Mutating a minibinder against a Bacillus SMI1/KNR4 family protein

A tryptophan in a glycine-rich loop marked the binding site on this SMI1/KNR4 family protein from Bacillus, with a histidine-bearing loop and an acidic helix nearby. The starting binder, a helical protein of 85 residues, laid its first helix across this surface. All structures and effects on binding described here were computed predictions, not measurements.

Target: MLVEDMILNYFRKYQDEDSVIYGTLTDEEVSYIERELNVKLPDSYKWYIKQFGTGGILGIWIEGGSPGEIEESTVIETTRTFQEQGLPDGYVVIVNHGPYLMVLDTNQMKDGECPVLNWSPYEDNTIYAKDHFFEYLLCEIIEGIDSFAE

Starting binder: PKKSEVVKYKIKRNVMYYMRSFPGVSARAVWKDVKDLLENKTLEETFEGLRKVAEKYGLPYEEVLAYLGNFVITYFKEKEEEAAQ

In silico complex, binder last:
Amino acid sequence: MLVEDMILNYFRKYQDEDSVIYGTLTDEEVSYIERELNVKLPDSYKWYIKQFGTGGILGIWIEGGSPGEIEESTVIETTRTFQEQGLPDGYVVIVNHGPYLMVLDTNQMKDGECPVLNWSPYEDNTIYAKDHFFEYLLCEIIEGIDSFAE
Amino acid sequence: PKKSEVVKYKIKRNVMYYMRSFPGVSARAVWKDVKDLLENKTLEETFEGLRKVAEKYGLPYEEVLAYLGNFVITYFKEKEEEAAQ
């Protein structure tokens, strides 16, 4: 079973009235985001935002695109905000947890994928990493099921 | 979706993540208490309520504020703007 199919099945099973999912993006909208951020995005994250835009299930919120309003995409706004606070070039902010961010480090692209790192604007360091966005996302889904799906 | 509902979901996200540091405490129970504050209280009452949530679950209040505080402020700002439209 493909990881994409697993993610789609989790979304179908666990999406509820509290979930916020912006909707699908076109290829042109995804390309717009890459151009505005001056990065190449990993294939897994591009798939995710193409399916869902911005948001998620089970307490998951991934910054991404805003379909039909692509210039106001949440990943662009959030990344630019933290660039003003010292976010390194090539880091793309996909989650803001307050004290720290989850970022894609597109400077480490390999075979169409890059790691997901923890970065803090207050400590300017990297504490935690996953090698692949889908690995990060599946871990988040599993934690969400354990914590919220009772 | 309404901007306030988006922010409320981000608060849920941060509760979920923060509570991983406290595995003996139910993230669902904490979220329920926080959600009840957001839906039924004013901004000031919600911060007073968050202090009580921190005490109830043994959470350092400074950390509760670090993960949630700015989002709570934004939530009530968006609700106020939406009510004025």

Each mutant was built on, and compared with, the best design up to that point, called the current lead. Mutations always refer to the binder.

The first mutant, E78Y in helix 4, was predicted to be neutral. Neither glutamate nor tyrosine made lasting contact with the target, and the starting design remained the current lead.

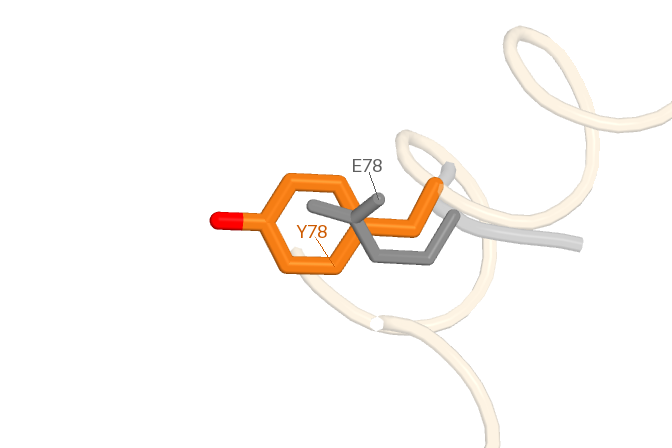
E78Y, with the old side chain gray and the new one orange; target residues are blue in the close-ups, but none is near enough to appear here. Only one of the repeated predictions is pictured each time, with dashes for its possible hydrogen bonds; only those that persist from model to model count as bonds in the text.

V6Q and R13Q, together in helix 1, were favored by the calculation. Gln6 kept valine's contact with the target's Trp61 and added a hydrogen bond to its Tyr22. Gln13 stayed against the target's Gly59, Trp61 and His97, but hydrogen-bonded to the backbone of Trp61, where arginine had used that of Asn96. The pair was carried forward.

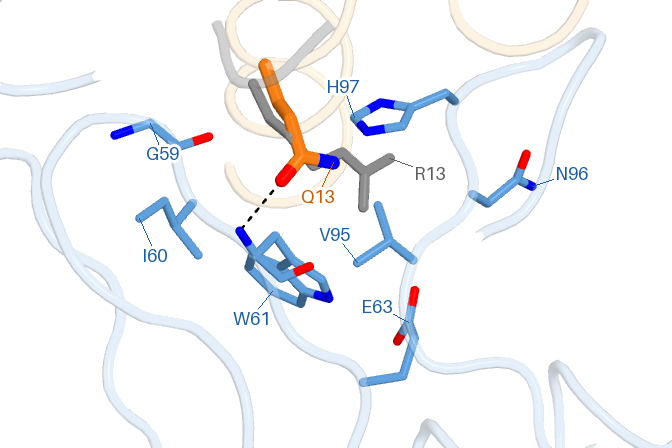
R13Q beside target Gly59, Trp61, Asn96 and His97.

The reversion Q6V was predicted to strengthen binding. Valine gave up the hydrogen bond but still touched the target's Tyr22 and Trp61, suggesting that nonpolar contact suited these rings better. The new current lead differed from the start only by R13Q, which isolated that mutation as beneficial in the model.

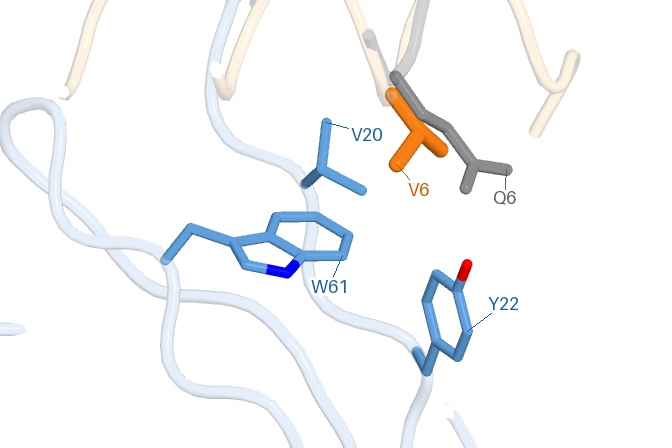
Q6V beside target Val20, Tyr22 and Trp61.

Y67L, in helix 4, was predicted to be deleterious and was dropped. Tyrosine had rested on the target's Pro99, whereas leucine only grazed His97. The binder's Asn14 also lost its hydrogen bonds to target Asn96 and His97, so the ring may have helped seat the binder against this loop.

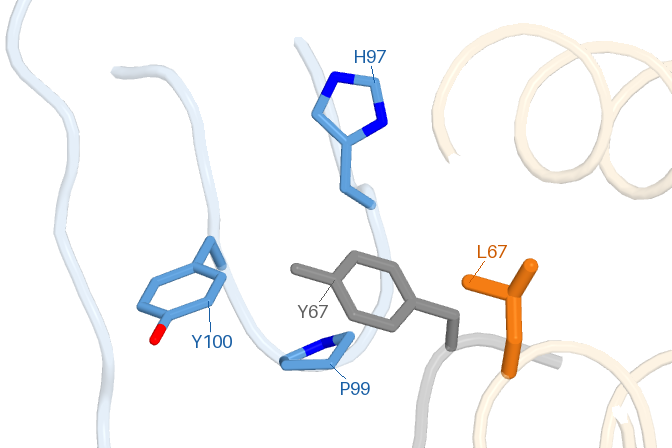
Y67L near target His97, Pro99 and Tyr100.

The calculation strongly disfavored Q13E, which was discarded. Glutamate kept glutamine's contacts, including the backbone hydrogen bond to the target's Trp61. With shape nearly unchanged, the likely cost was a negative charge partly buried against an already acidic protein.

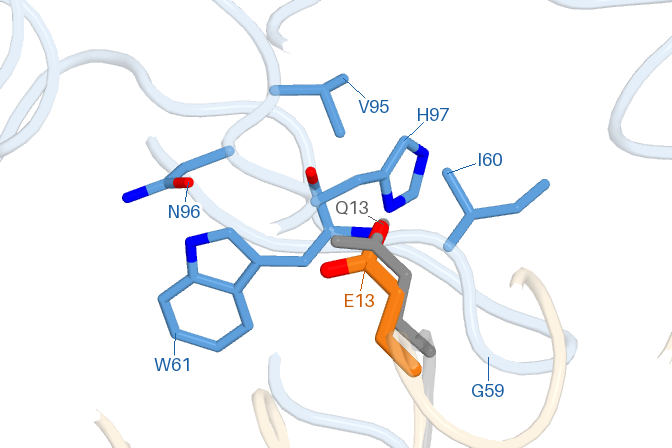
Q13E among target Gly59, Ile60, Trp61 and His97.

Y9V, in helix 1, was predicted to strengthen binding greatly and became the current lead. Tyrosine had hydrogen-bonded to the target backbone at Gly56, Leu58 and Gly59, while valine touched only Val20 and Trp61. Elsewhere, binder Tyr17 gained a hydrogen bond to target Asn118, and binder Arg28 a salt bridge to target Glu150. The smaller residue may have let the binder settle differently, since the local contacts alone did not explain the gain.

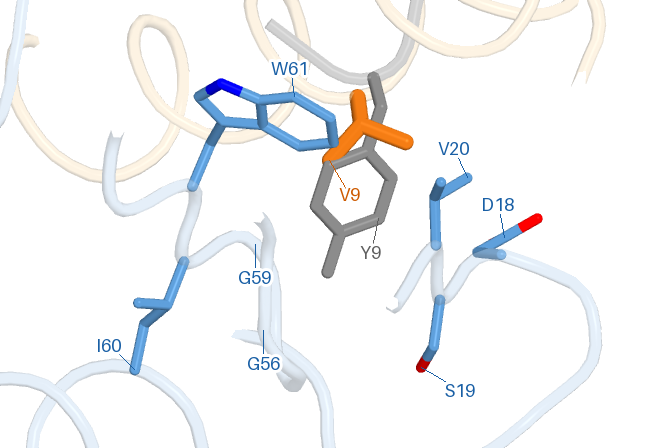
Y9V near target Val20, Gly56, Gly59 and Trp61.

Combining R28V in helix 2 with A66L in helix 4 was predicted to weaken binding. Leu66 made fuller contact with the target's Pro99 than alanine had, but Val28 lost the salt bridge to Glu150 and only brushed Ser147. The missing charge was a plausible cause, though neither mutation was tried alone. Neither was kept.

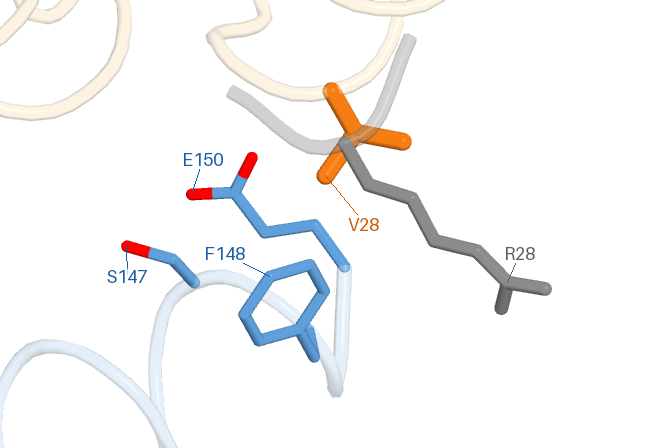
R28V near target Ser147, Phe148 and Glu150.

Q13F was predicted to be beneficial and gave the next current lead. Phenylalanine gave up glutamine's hydrogen bond and its contact with target His97, and lay against Gly56, Ile57, Gly59, Ile60 and Trp61. The binder shifted, bringing its Lys3 into a salt bridge with target Glu77. Glycines leave the backbone exposed, which probably offered a flat ring a good resting place between hydrophobic side chains.

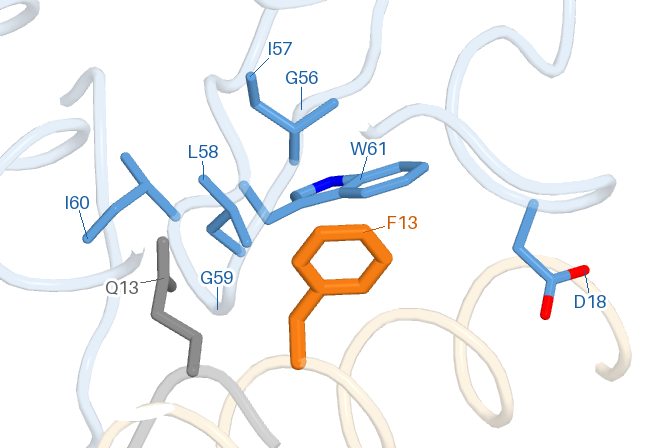
Q13F against the target loop from Gly56 to Trp61.

Y17S, in helix 1, was strongly disfavored by the calculation and was rejected. Tyrosine had covered the target's Ile60 and His97 and hydrogen-bonded to Tyr100. Serine offered only a hydrogen bond to His97, apparently a poor substitute for the ring.

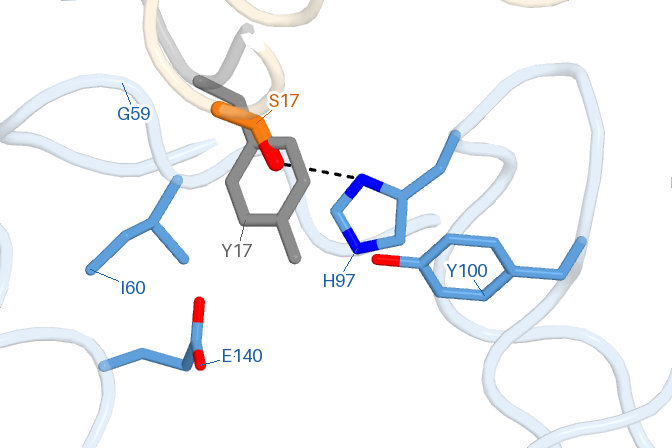
Y17S near target Ile60, His97 and Tyr100.

For M16F, also in helix 1, the calculation showed little change. Methionine had touched the target's Leu58, Gly59 and Phe148, and phenylalanine kept only Phe148. Either hydrophobic side chain seemed acceptable, and the current lead stood.

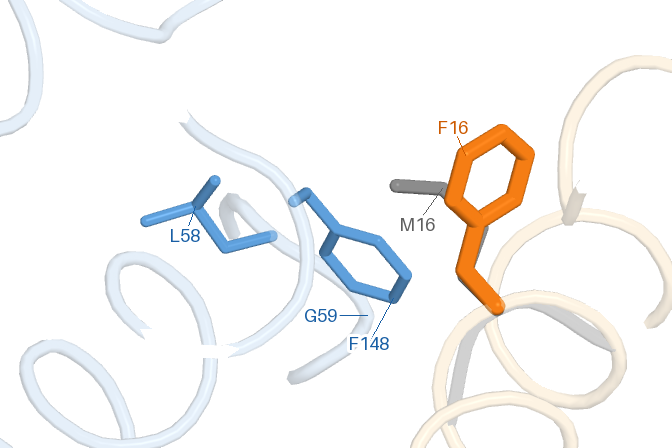
M16F beside target Leu58, Gly59 and Phe148.

R20N, further along helix 1, was predicted to weaken binding severely. Arginine had formed a salt bridge with the target's Glu140 while lying along Glu143, Ser147 and Phe148. Asparagine, shorter and uncharged, managed only a hydrogen bond to Ser147. Arginine was retained.

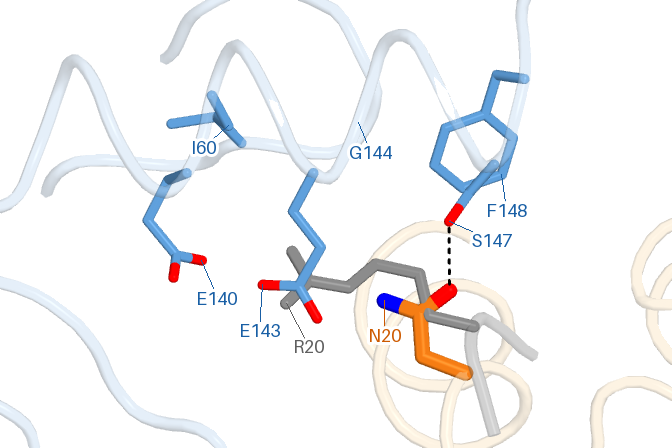
R20N near target Glu140, Glu143, Ser147 and Phe148.

The double mutant V6L and Y17F was predicted to be neutral and was not adopted. Leu6 kept valine's contact with the target's Ile21 and also reached Trp61. Phe17 lost the hydrogen bond to target Tyr100 but still covered Ile60 and His97. Set beside Y17S, this suggested that the ring mattered more than the hydroxyl, although Leu6 could have masked a small loss.

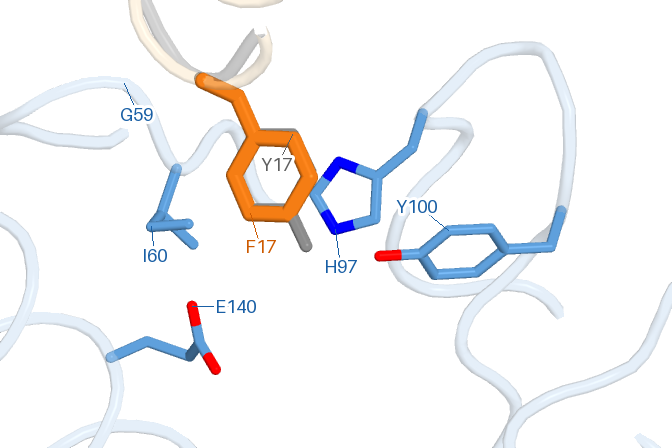
Y17F near target Ile60, His97 and Tyr100.

R20P with F71L, the latter in helix 4, was predicted to be highly deleterious and was set aside. Pro20 lost all of arginine's target contacts, Leu71 lost phenylalanine's contact with target Asn96, and the binder moved on the surface. Proline also tends to disrupt helices, but the blame could not be divided between the mutations.

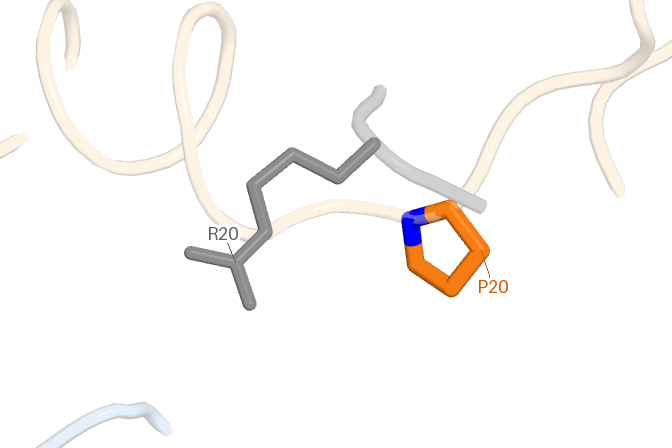
R20P, with the old binder overlaid on the new pose and no target residue near enough to be drawn.

V6I made no appreciable difference in the calculation. Isoleucine touched the target's Tyr22 as well as Ile21, which valine already reached, while the binder's Glu78 came near the like-charged target Glu77. Valine stayed.

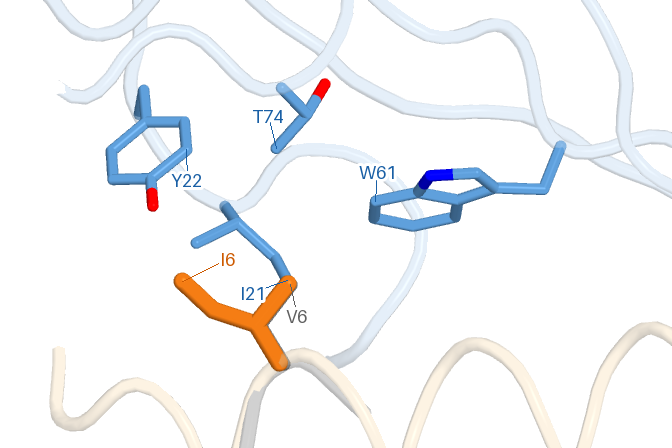
V6I near target Ile21, Tyr22 and Trp61.

A mutant combining V9Y, M16F, A27L and E78Y was favored by the calculation and became the current lead. Tyr9 lay against the target's Val20 and Trp61 without its earlier backbone hydrogen bonds, in a loop now occupied by binder Phe13. Phe16 touched target Asp18, Gly59 and Phe148. In helix 2, Leu27 extended alanine's contact with target Phe148 to Ser147, and its backbone hydrogen-bonded to Glu150. Tyr78 hydrogen-bonded to target Glu77, where glutamate had made no lasting contact.

No single mutation could be credited. M16F and E78Y had each been neutral on earlier leads, and V9Y undid a mutation once strongly favored, a reminder that a residue's value can depend on its neighbors.

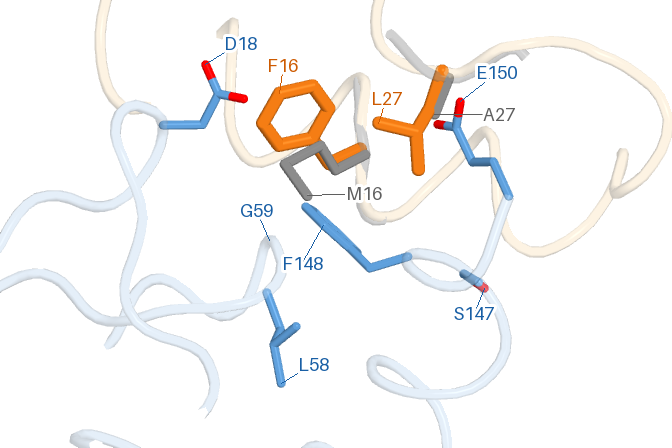
M16F and A27L near target Asp18, Gly59, Ser147, Phe148 and Glu150.

R20I was predicted to weaken binding sharply and was not kept. Arginine had by now formed salt bridges with both Glu140 and Glu143 of the target, whereas isoleucine scarcely reached Ser147. As with asparagine, the loss of length and positive charge was the likely reason.

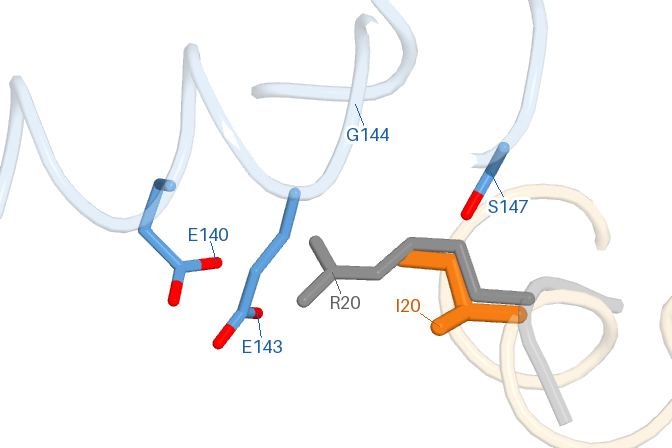
R20I near target Glu140, Glu143 and Ser147.

The best design overall was the mutant combining V9Y, M16F, A27L and E78Y. Its net mutations from the start were R13F, M16F, A27L and E78Y, and the calculation favored it greatly over that design, with a confidently modelled interface.

Final binder: PKKSEVVKYKIKFNVFYYMRSFPGVSLRAVWKDVKDLLENKTLEETFEGLRKVAEKYGLPYEEVLAYLGNFVITYFKYKEEEAAQ

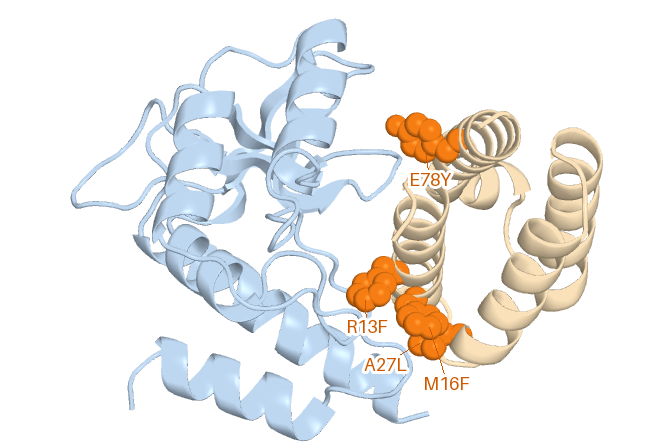
The final complex, with the target pale blue, the binder pale orange and the side chains that differ from the start as orange spheres.

Taken together, the predictions favored an interface carried by binder positions 13, 17 and 20 of helix 1. Position 13 preferred an uncharged residue, best of all phenylalanine, against the target loop from Gly56 to Trp61. Position 17 called for an aromatic ring beside the target's His97, and position 20 for arginine facing its Glu140 and Glu143.

Around this core, the predictions favored keeping binder Tyr67 on target Pro99 and, less certainly, binder Arg28 near target Glu150. Binder position 6 accepted aliphatic residues, position 16 took methionine or phenylalanine, and the choice between valine and tyrosine at position 9 appeared to depend on context. The changes to avoid, by these calculations, were a negative charge at 13, the loss of the ring at 17 or 67, and a shorter, uncharged residue at 20.